# Side-chain recognition between a nanobody and the acetylase RimI

The target was the ribosomal protein S18 acetylase RimI from Allokutzneria: MSEDLRIRAADLADLDDLSEIHTRARASYYRGHVDERVLVDPDQAARRRDVIEGFLYSPDQALLCAELDGRLVGFTAAGPSHDPDADPARVGELYSLYVAPPSWRRGVGGELLRAAVSRLRVSFGYLTLWVWERNARARSFFAARGWWLDEMARRADCPSFVRYQRHL

The starting binder was a nanobody, numbered here sequentially along its chain: QLQLVESGGGLVQAGGSMRLSCAASGSISGKLMGWHRQAPGKQRELVAAIGLRYIGYDDSVKGRFTISRDNTKNTVYLQMNSLKVEDTAVYYCARYYFDSGWELAYWGQGTQVTVSS

Modelled complex:
Amino acid sequence: MSEDLRIRAADLADLDDLSEIHTRARASYYRGHVDERVLVDPDQAARRRDVIEGFLYSPDQALLCAELDGRLVGFTAAGPSHDPDADPARVGELYSLYVAPPSWRRGVGGELLRAAVSRLRVSFGYLTLWVWERNARARSFFAARGWWLDEMARRADCPSFVRYQRHL
Amino acid sequence: QLQLVESGGGLVQAGGSMRLSCAASGSISGKLMGWHRQAPGKQRELVAAIGLRYIGYDDSVKGRFTISRDNTKNTVYLQMNSLKVEDTAVYYCARYYFDSGWELAYWGQGTQVTVSS
Repeated sequence: MSEDLRIRAADLADLDDLSEIHTRARASYYRGHVDERVLVDPDQAARRRDVIEGFLYSPDQALLCAELDGRLVGFTAAGPSHDPDADPARVGELYSLYVAPPSWRRGVGGELLRAAVSRLRVSFGYLTLWVWERNARARSFFAARGWWLDEMARRADCPSFVRYQRHL
Repeated sequence: QLQLVESGGGLVQAGGSMRLSCAASGSISGKLMGWHRQAPGKQRELVAAIGLRYIGYDDSVKGRFTISRDNTKNTVYLQMNSLKVEDTAVYYCARYYFDSGWELAYWGQGTQVTVSS
């Protein structure tokens, strides 16, 4: 009887919690790989908070959060693709999926992804996402759930990220 | 697809002023936008960024450059005053990915700014 997991649309009251979840999850991903001061730089946190708030006012995009036992533990952002090679009327994109480290392995990521895909499926038949190529956990997570590597897609300006795709 | 087109660059004497524009093919309302620059032989570096409420500048341009936006025209501006020879670079407009870090962005083609002594 340890969990009451609920996925819902985020709102303005969630903003501080969502910003903290992003900071903690990002720090866990990159600990030992970049300077710790970069991971917790207040200016970067302010920019991230600003972007999250902007999503709340974007009607063509979804910002969903996960509550576990009444506490926010993760979020996902999704909407039309912004990729240069994609038609945003036909291609959907998962922009972000984060789960706070204490809540890993509790099914939260899978439920957030399912909810994001459910929202995107209404408008799109083809979905994409970008992930850091060295993020083995994320790559395995998406591969297990029907996403596969788009070997032809690379960003010249950011070659360390790879794109995954899924047909619905 | 999103397109970013920079304009307004050119040749200017040190101490002068110049305004760069970045026209986006889609809405920029609520999005984090920015300007970067790349001088010959150097890495591309952040100059300024503007979001919903956020505005930030690299220390090298604070007090001299002003970033602004007009959401009705889907355009971002960079007003550059008191220009120095060190400001010579190709200036690129950016629309940043949601929260993947600043390295993952949609870029324009760039506009050359040359500051002569």

The nanobody's CDR1 and CDR2 loops lay along the target helix bearing Asp43, Asp50, Glu53 and Tyr57. CDR3 reached between that helix and the strands carrying Phe75, Glu93 and Ser96, and also met the target loops around His82 and Arg155.

Each effect reported here rests on a computed assessment of a predicted structure, and nothing was measured. Every design was made from and compared with the reference, meaning the best design up to that point.

## Along the helix

The first design combined Lys31Tyr and Tyr54Arg. Binder Lys31 had hydrogen-bonded to target Ser58 and Gln61, while binder Tyr54 had lain across Asp43, Ala46, Arg47 and Asp50. The pair was predicted to diminish binding greatly. No reliable pose emerged, so the loss could not be traced to particular contacts or to either edit.

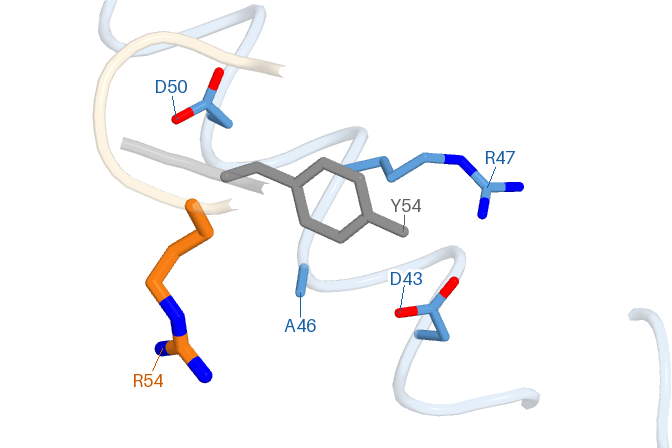
Tyr54Arg laid onto the reference pose, with the old side chain gray, the new one orange, and target Asp43, Ala46, Arg47 and Asp50 blue. Dashes in these pictures mark polar contacts in a single prediction; the text counts only contacts that most of the models share.

## CDR3 against the strands

Tyr97His came with Ser100Thr. Binder Tyr97 had hydrogen-bonded to target Glu93 and leaned on Trp130, whereas Ser100 had only grazed target Phe161. Predicted binding was essentially unchanged. His97 kept the bond to Glu93 and rested on target Tyr95, and Thr100 sat more firmly on Phe161. Hydrogen bonds to target Gln61 and the His82 backbone were lost elsewhere, so gains and losses may have cancelled.

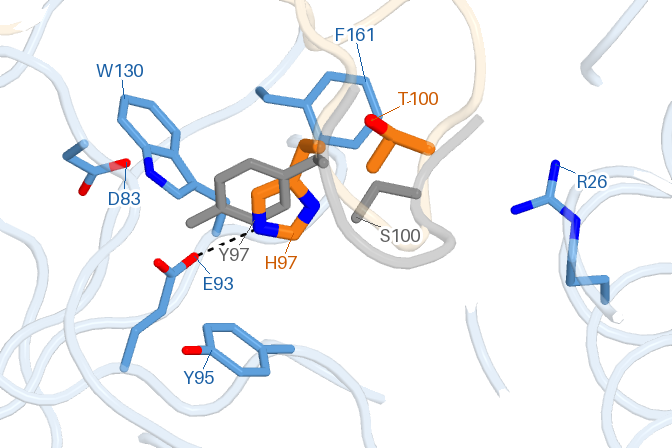
Tyr97His and Ser100Thr with target Glu93, Tyr95, Trp130 and Phe161.

The next design paired Gly30Asn with Tyr97Arg, replacing a glycine that skimmed target Gly54 and the same tyrosine beside Glu93. These edits were predicted to boost binding, and both entered the reference. Asn30 settled against target Gly54 and Tyr57. Arg97 formed a salt bridge with Glu93, although it also approached the like charge of target Arg155. Either the added surface or the charge pairing could have supplied the gain.

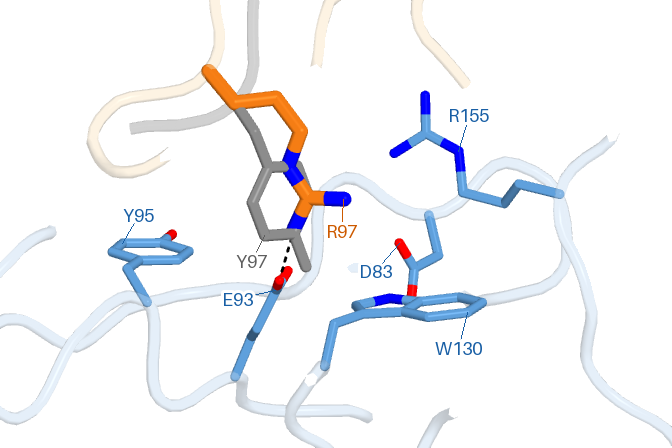
Tyr97Arg among target Asp83, Glu93, Tyr95, Trp130 and Arg155.

Phe98Met and Glu103Gly followed. Binder Phe98 had occupied a largely nonpolar pocket formed by target Val51, Ile52, Phe55, Phe75, Ala77 and Ser96, while binder Glu103 had no steady partner. A boost in binding was predicted, and this design became the reference. Met98 retained the pocket contacts except Phe75 and Ala77, and Gly103 also lacked a steady partner. These contacts did not explain the gain. A flexible side chain may have fitted the pocket better, or removing the glutamate may have helped.

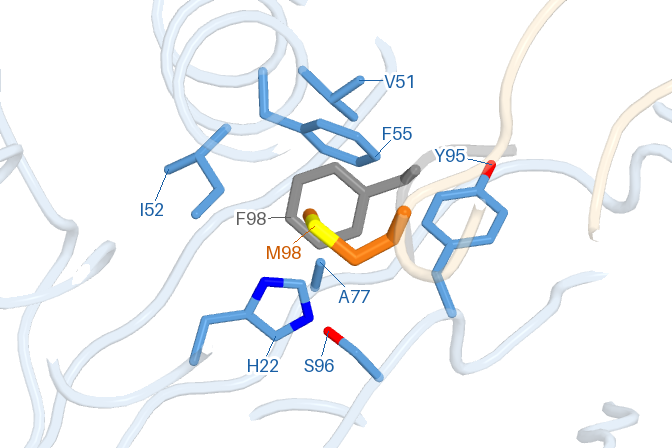
Phe98Met with target Val51, Ile52, Phe55, Ala77 and Ser96.

## CDR2 beside Asp50 and Glu53

Leu52Ile altered a binder residue that rested on target Glu53 and Tyr57 and made a backbone hydrogen bond to Asp50. The edit was predicted to leave binding about the same, and the reference kept leucine. Isoleucine reproduced those contacts, suggesting that this surface accepted either branching pattern in an aliphatic side chain of this size.

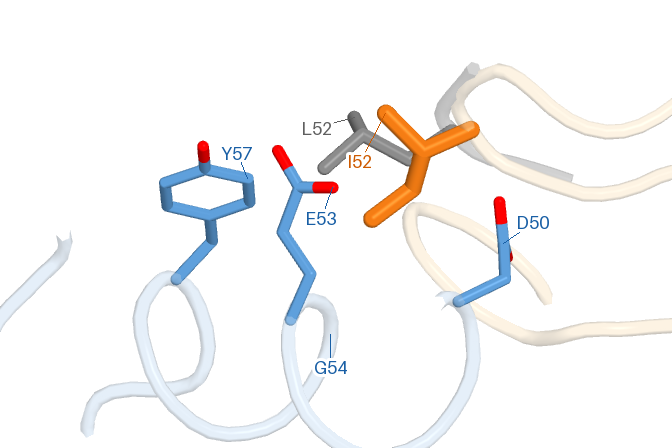
Leu52Ile beside target Asp50, Glu53, Gly54 and Tyr57.

Arg53Tyr replaced the binder arginine that formed a salt bridge with target Glu53. It was predicted to diminish binding. Tyrosine still touched Glu53 and preserved the backbone bond to Asp50, so the missing charge pair was the likely cause.

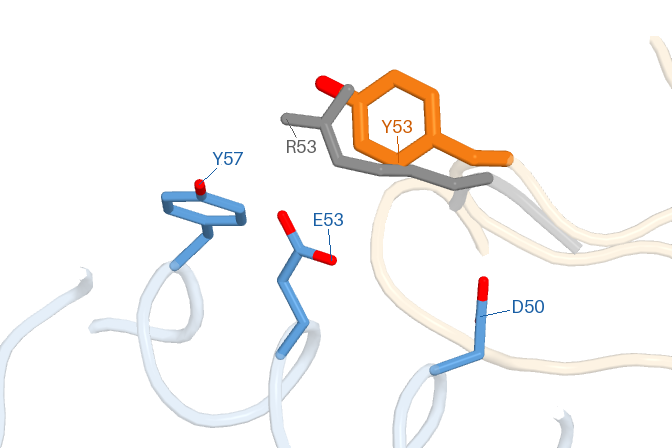
Arg53Tyr beside target Asp50, Glu53 and Tyr57.

Gly51Tyr added a ring where the binder had only brushed target Asp50. Predicted binding diminished sharply, and the complex could not be placed with confidence. Glycine probably allowed CDR2 to approach the helix closely, or to adopt a backbone shape unfavorable to other residues.

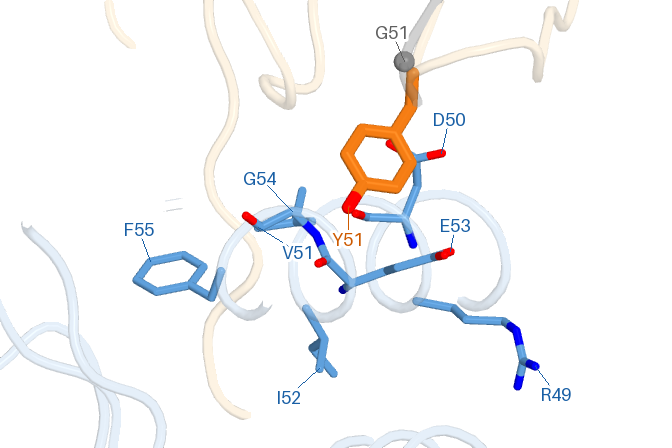
Gly51Tyr laid onto the reference pose, with target residues Arg49 through Phe55.

## The pocket and its surroundings

Met98Leu exchanged the binder methionine that touched target Val51, Ile52, Phe55 and Ser96. This single edit was predicted to boost binding and was carried forward. Leu98 kept Val51 and Ile52 and reached target His22, Arg48, Phe75 and Tyr98, while binder Ala105 gained a backbone hydrogen bond to target Arg155. The compact, branched side chain apparently matched the pocket better than the linear methionine.

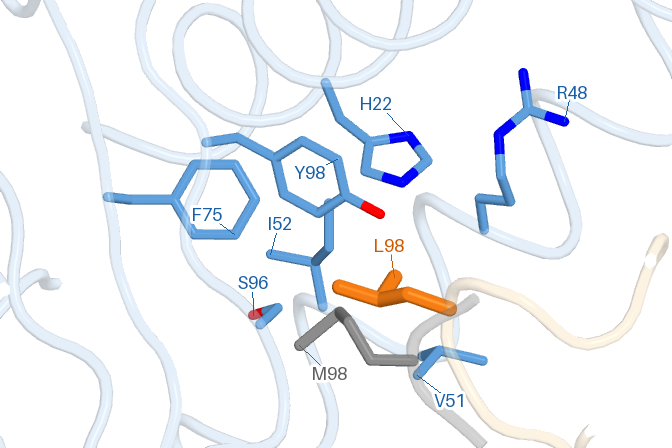
Met98Leu among target His22, Arg48, Val51, Ile52, Phe75 and Tyr98.

Arg97Phe changed a binder residue that by now formed salt bridges with both Asp83 and Glu93 of the target. The edit was predicted to diminish binding. Phe97 leaned on target His82 instead, and several other binder contacts lapsed. Pairing with the acidic patch thus seemed to outweigh any repulsion between the arginine and target Arg155.

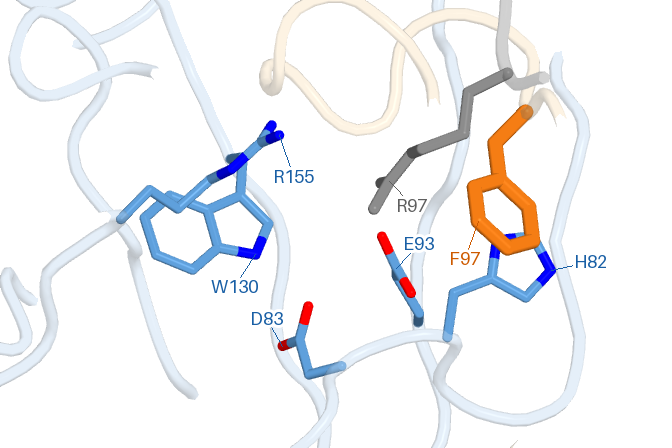
Arg97Phe with target His82, Asp83, Glu93, Trp130 and Arg155.

Trp102Phe reduced a binder ring system lying against target Tyr30, Val34, Trp132 and Phe161. Predicted binding held level, and tryptophan stayed in the reference. Phe102 traded Trp132 for target Arg26 and kept the rest, so a smaller aromatic ring appeared sufficient for this hydrophobic patch.

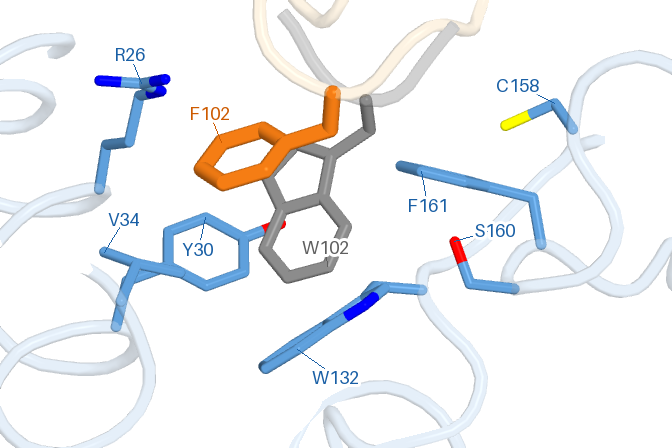
Trp102Phe with target Arg26, Tyr30, Val34, Trp132 and Phe161.

## The helix face and nearby CDR3 positions

Leu52Tyr was combined with Gly103Glu. The leucine had covered target Glu53 and Tyr57, and the glycine had lightly touched target Arg155, Asp157 and Cys158. Together the edits were predicted to diminish binding severely. Tyr52 kept the leucine's partners and Glu103 made only glancing contact, but binder Leu98 lost target His22 and Arg48. The larger ring may have shifted the binder, or the glutamate may have been repelled by Asp157.

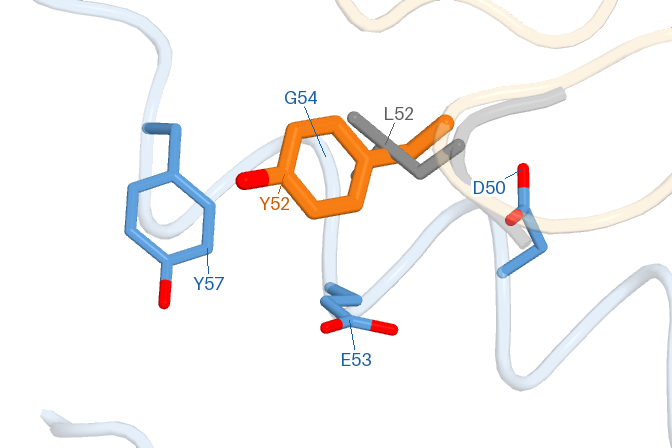
Leu52Tyr beside target Asp50, Glu53, Gly54 and Tyr57.

Tyr96Lys replaced a binder residue in only marginal contact with target Val51. Binding was predicted to diminish. Lysine made the same marginal contact, which left the result unexplained, though the tyrosine may have supported the shape of CDR3.

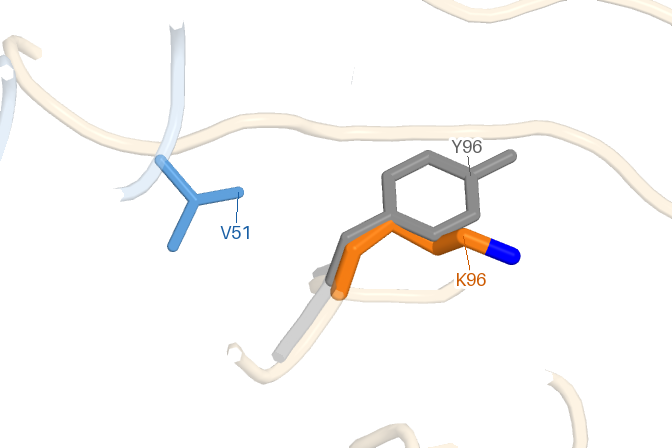
Tyr96Lys near target Val51.

Tyr54His changed the binder ring that spanned target Asp43, Ala46, Arg47 and Asp50, with hydrogen bonds to Asp43 and Arg47. This edit alone was predicted to diminish binding greatly. His54 retained only the Ala46 contact and the backbone bond to Asp50. Tyrosine probably suited the helix by combining a broad ring with a far-reaching hydroxyl, which neither histidine nor the earlier arginine offered.

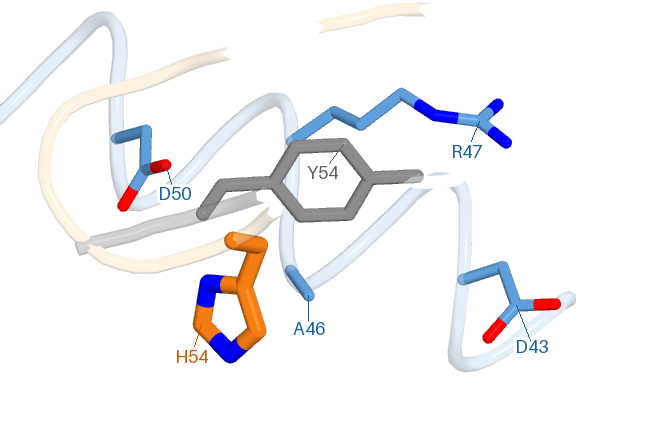
Tyr54His with target Asp43, Ala46, Arg47 and Asp50.

## Around Phe161

Trp102Ile and Tyr106Gln replaced two binder aromatics, the first on the target patch of Tyr30, Val34, Trp132 and Phe161, the second against target His82. The design was predicted to diminish binding. Ile102 reached only Val34, Gln106 found no lasting partner, and binder Arg97 lost its salt bridge to Glu93. Reduced aromatic surface was a plausible cause, but the share of each edit was unknown.

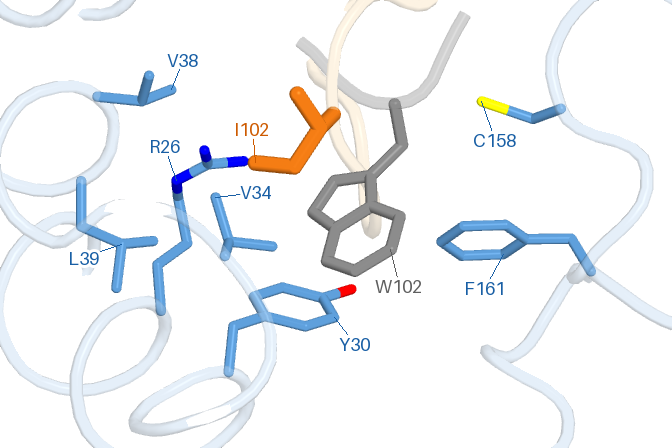
Trp102Ile with target Arg26, Tyr30, Val34 and Phe161.

Gly51Glu accompanied Leu104Val. The glycine had sat just within reach of target Asp50, and the leucine had nestled against target Arg155, Cys158 and Phe161. Predicted binding diminished steeply, with no dependable pose to inspect. A carboxylate beside Asp50 could have added repulsion to the crowding suspected for Gly51Tyr, although the shorter valine might also have contributed.

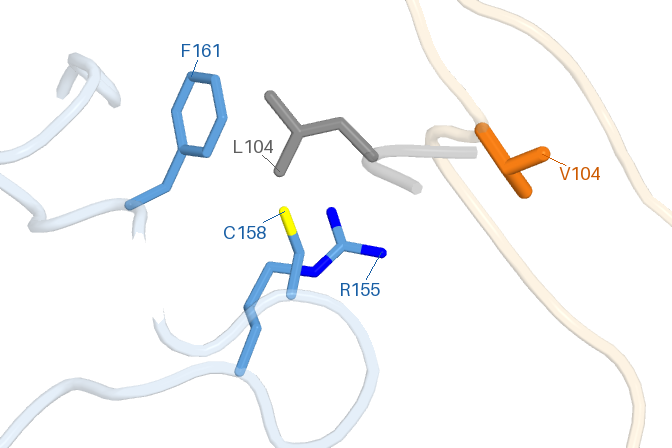
Leu104Val laid onto the reference pose, with target Arg155, Cys158 and Phe161.

## From the helix into the pocket

Leu52Phe and Arg53Lys altered the binder neighbors that respectively covered target Tyr57 and paired with target Glu53. The combination was predicted to diminish binding strongly. Yet Lys53 kept the salt bridge, and Phe52 added target Gly54 to the leucine's contacts. Elsewhere, binder Asn30 lost its packing against Tyr57, and binder Leu98 lost target Arg48 and Phe75. As with Leu52Tyr, a ring may have disturbed the binder's seating, but neither design isolated that effect.

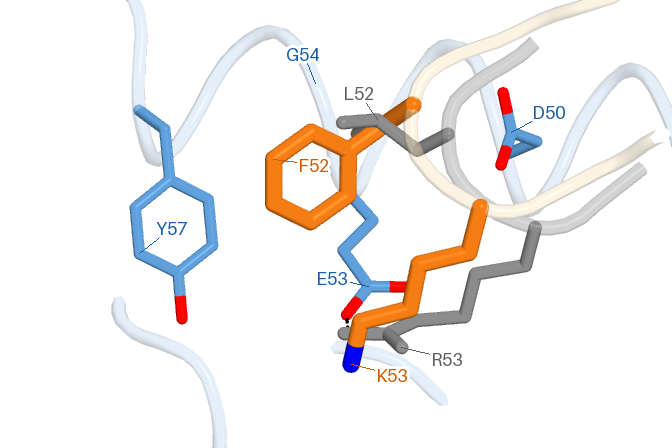
Leu52Phe and Arg53Lys beside target Asp50, Glu53, Gly54 and Tyr57.

Leu98His replaced the binder leucine enclosed by target His22, Arg48, Val51, Ile52, Phe75 and Tyr98. It was predicted to diminish binding by a wide margin. His98 made only faint contacts, and binder Trp102 came away from target Tyr30, Val34 and Phe161. A polar ring was probably costly to bury here, and its poor fit seemed to unsettle more of CDR3.

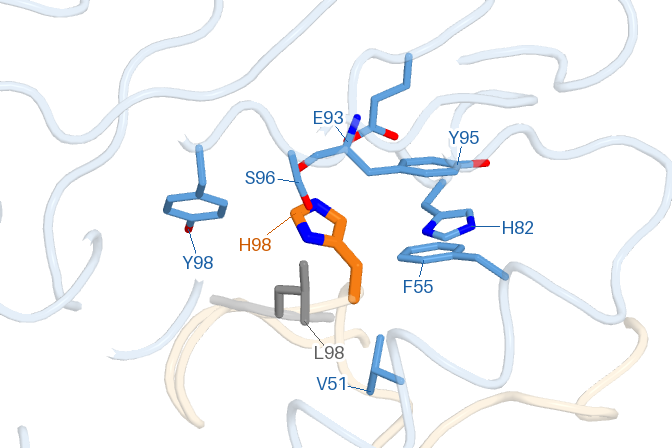
Leu98His with target Val51, Phe55, Glu93, Tyr95 and Ser96.

## The whole interface

The best design carried Gly30Asn, Tyr97Arg, Phe98Leu and Glu103Gly. Together these were predicted to boost binding greatly over the start, and the interface was modelled with confidence.

Its sequence was: QLQLVESGGGLVQAGGSMRLSCAASGSISNKLMGWHRQAPGKQRELVAAIGLRYIGYDDSVKGRFTISRDNTKNTVYLQMNSLKVEDTAVYYCARYRLDSGWGLAYWGQGTQVTVSS

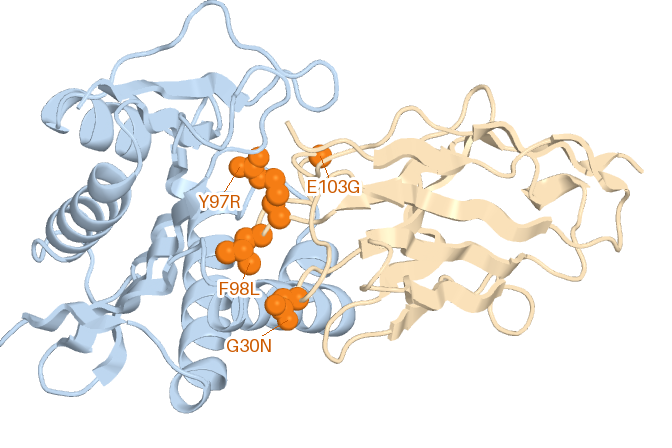
The final complex, with the target pale blue, the binder pale orange and the side chains that differ from the start as orange spheres.

Along the target helix, the predictions favored a binder with tyrosine at 54, arginine at 53 to pair with target Glu53, leucine or isoleucine at 52, and glycine at 51. In CDR3 they favored leucine at 98 for the nonpolar pocket, arginine at 97 for target Asp83 and Glu93, an aromatic ring at 102, and tyrosine over lysine at 96. Binder Asn30, Lys31, Gly103, Leu104 and Tyr106 belonged to the preferred design, but were never varied alone.

The predictions argued against a polar ring in the pocket, a shorter ring at 54, and loss of positive charge at 53 or 97. They also disfavored bulk at 51 and, less certainly, an aromatic side chain at 52.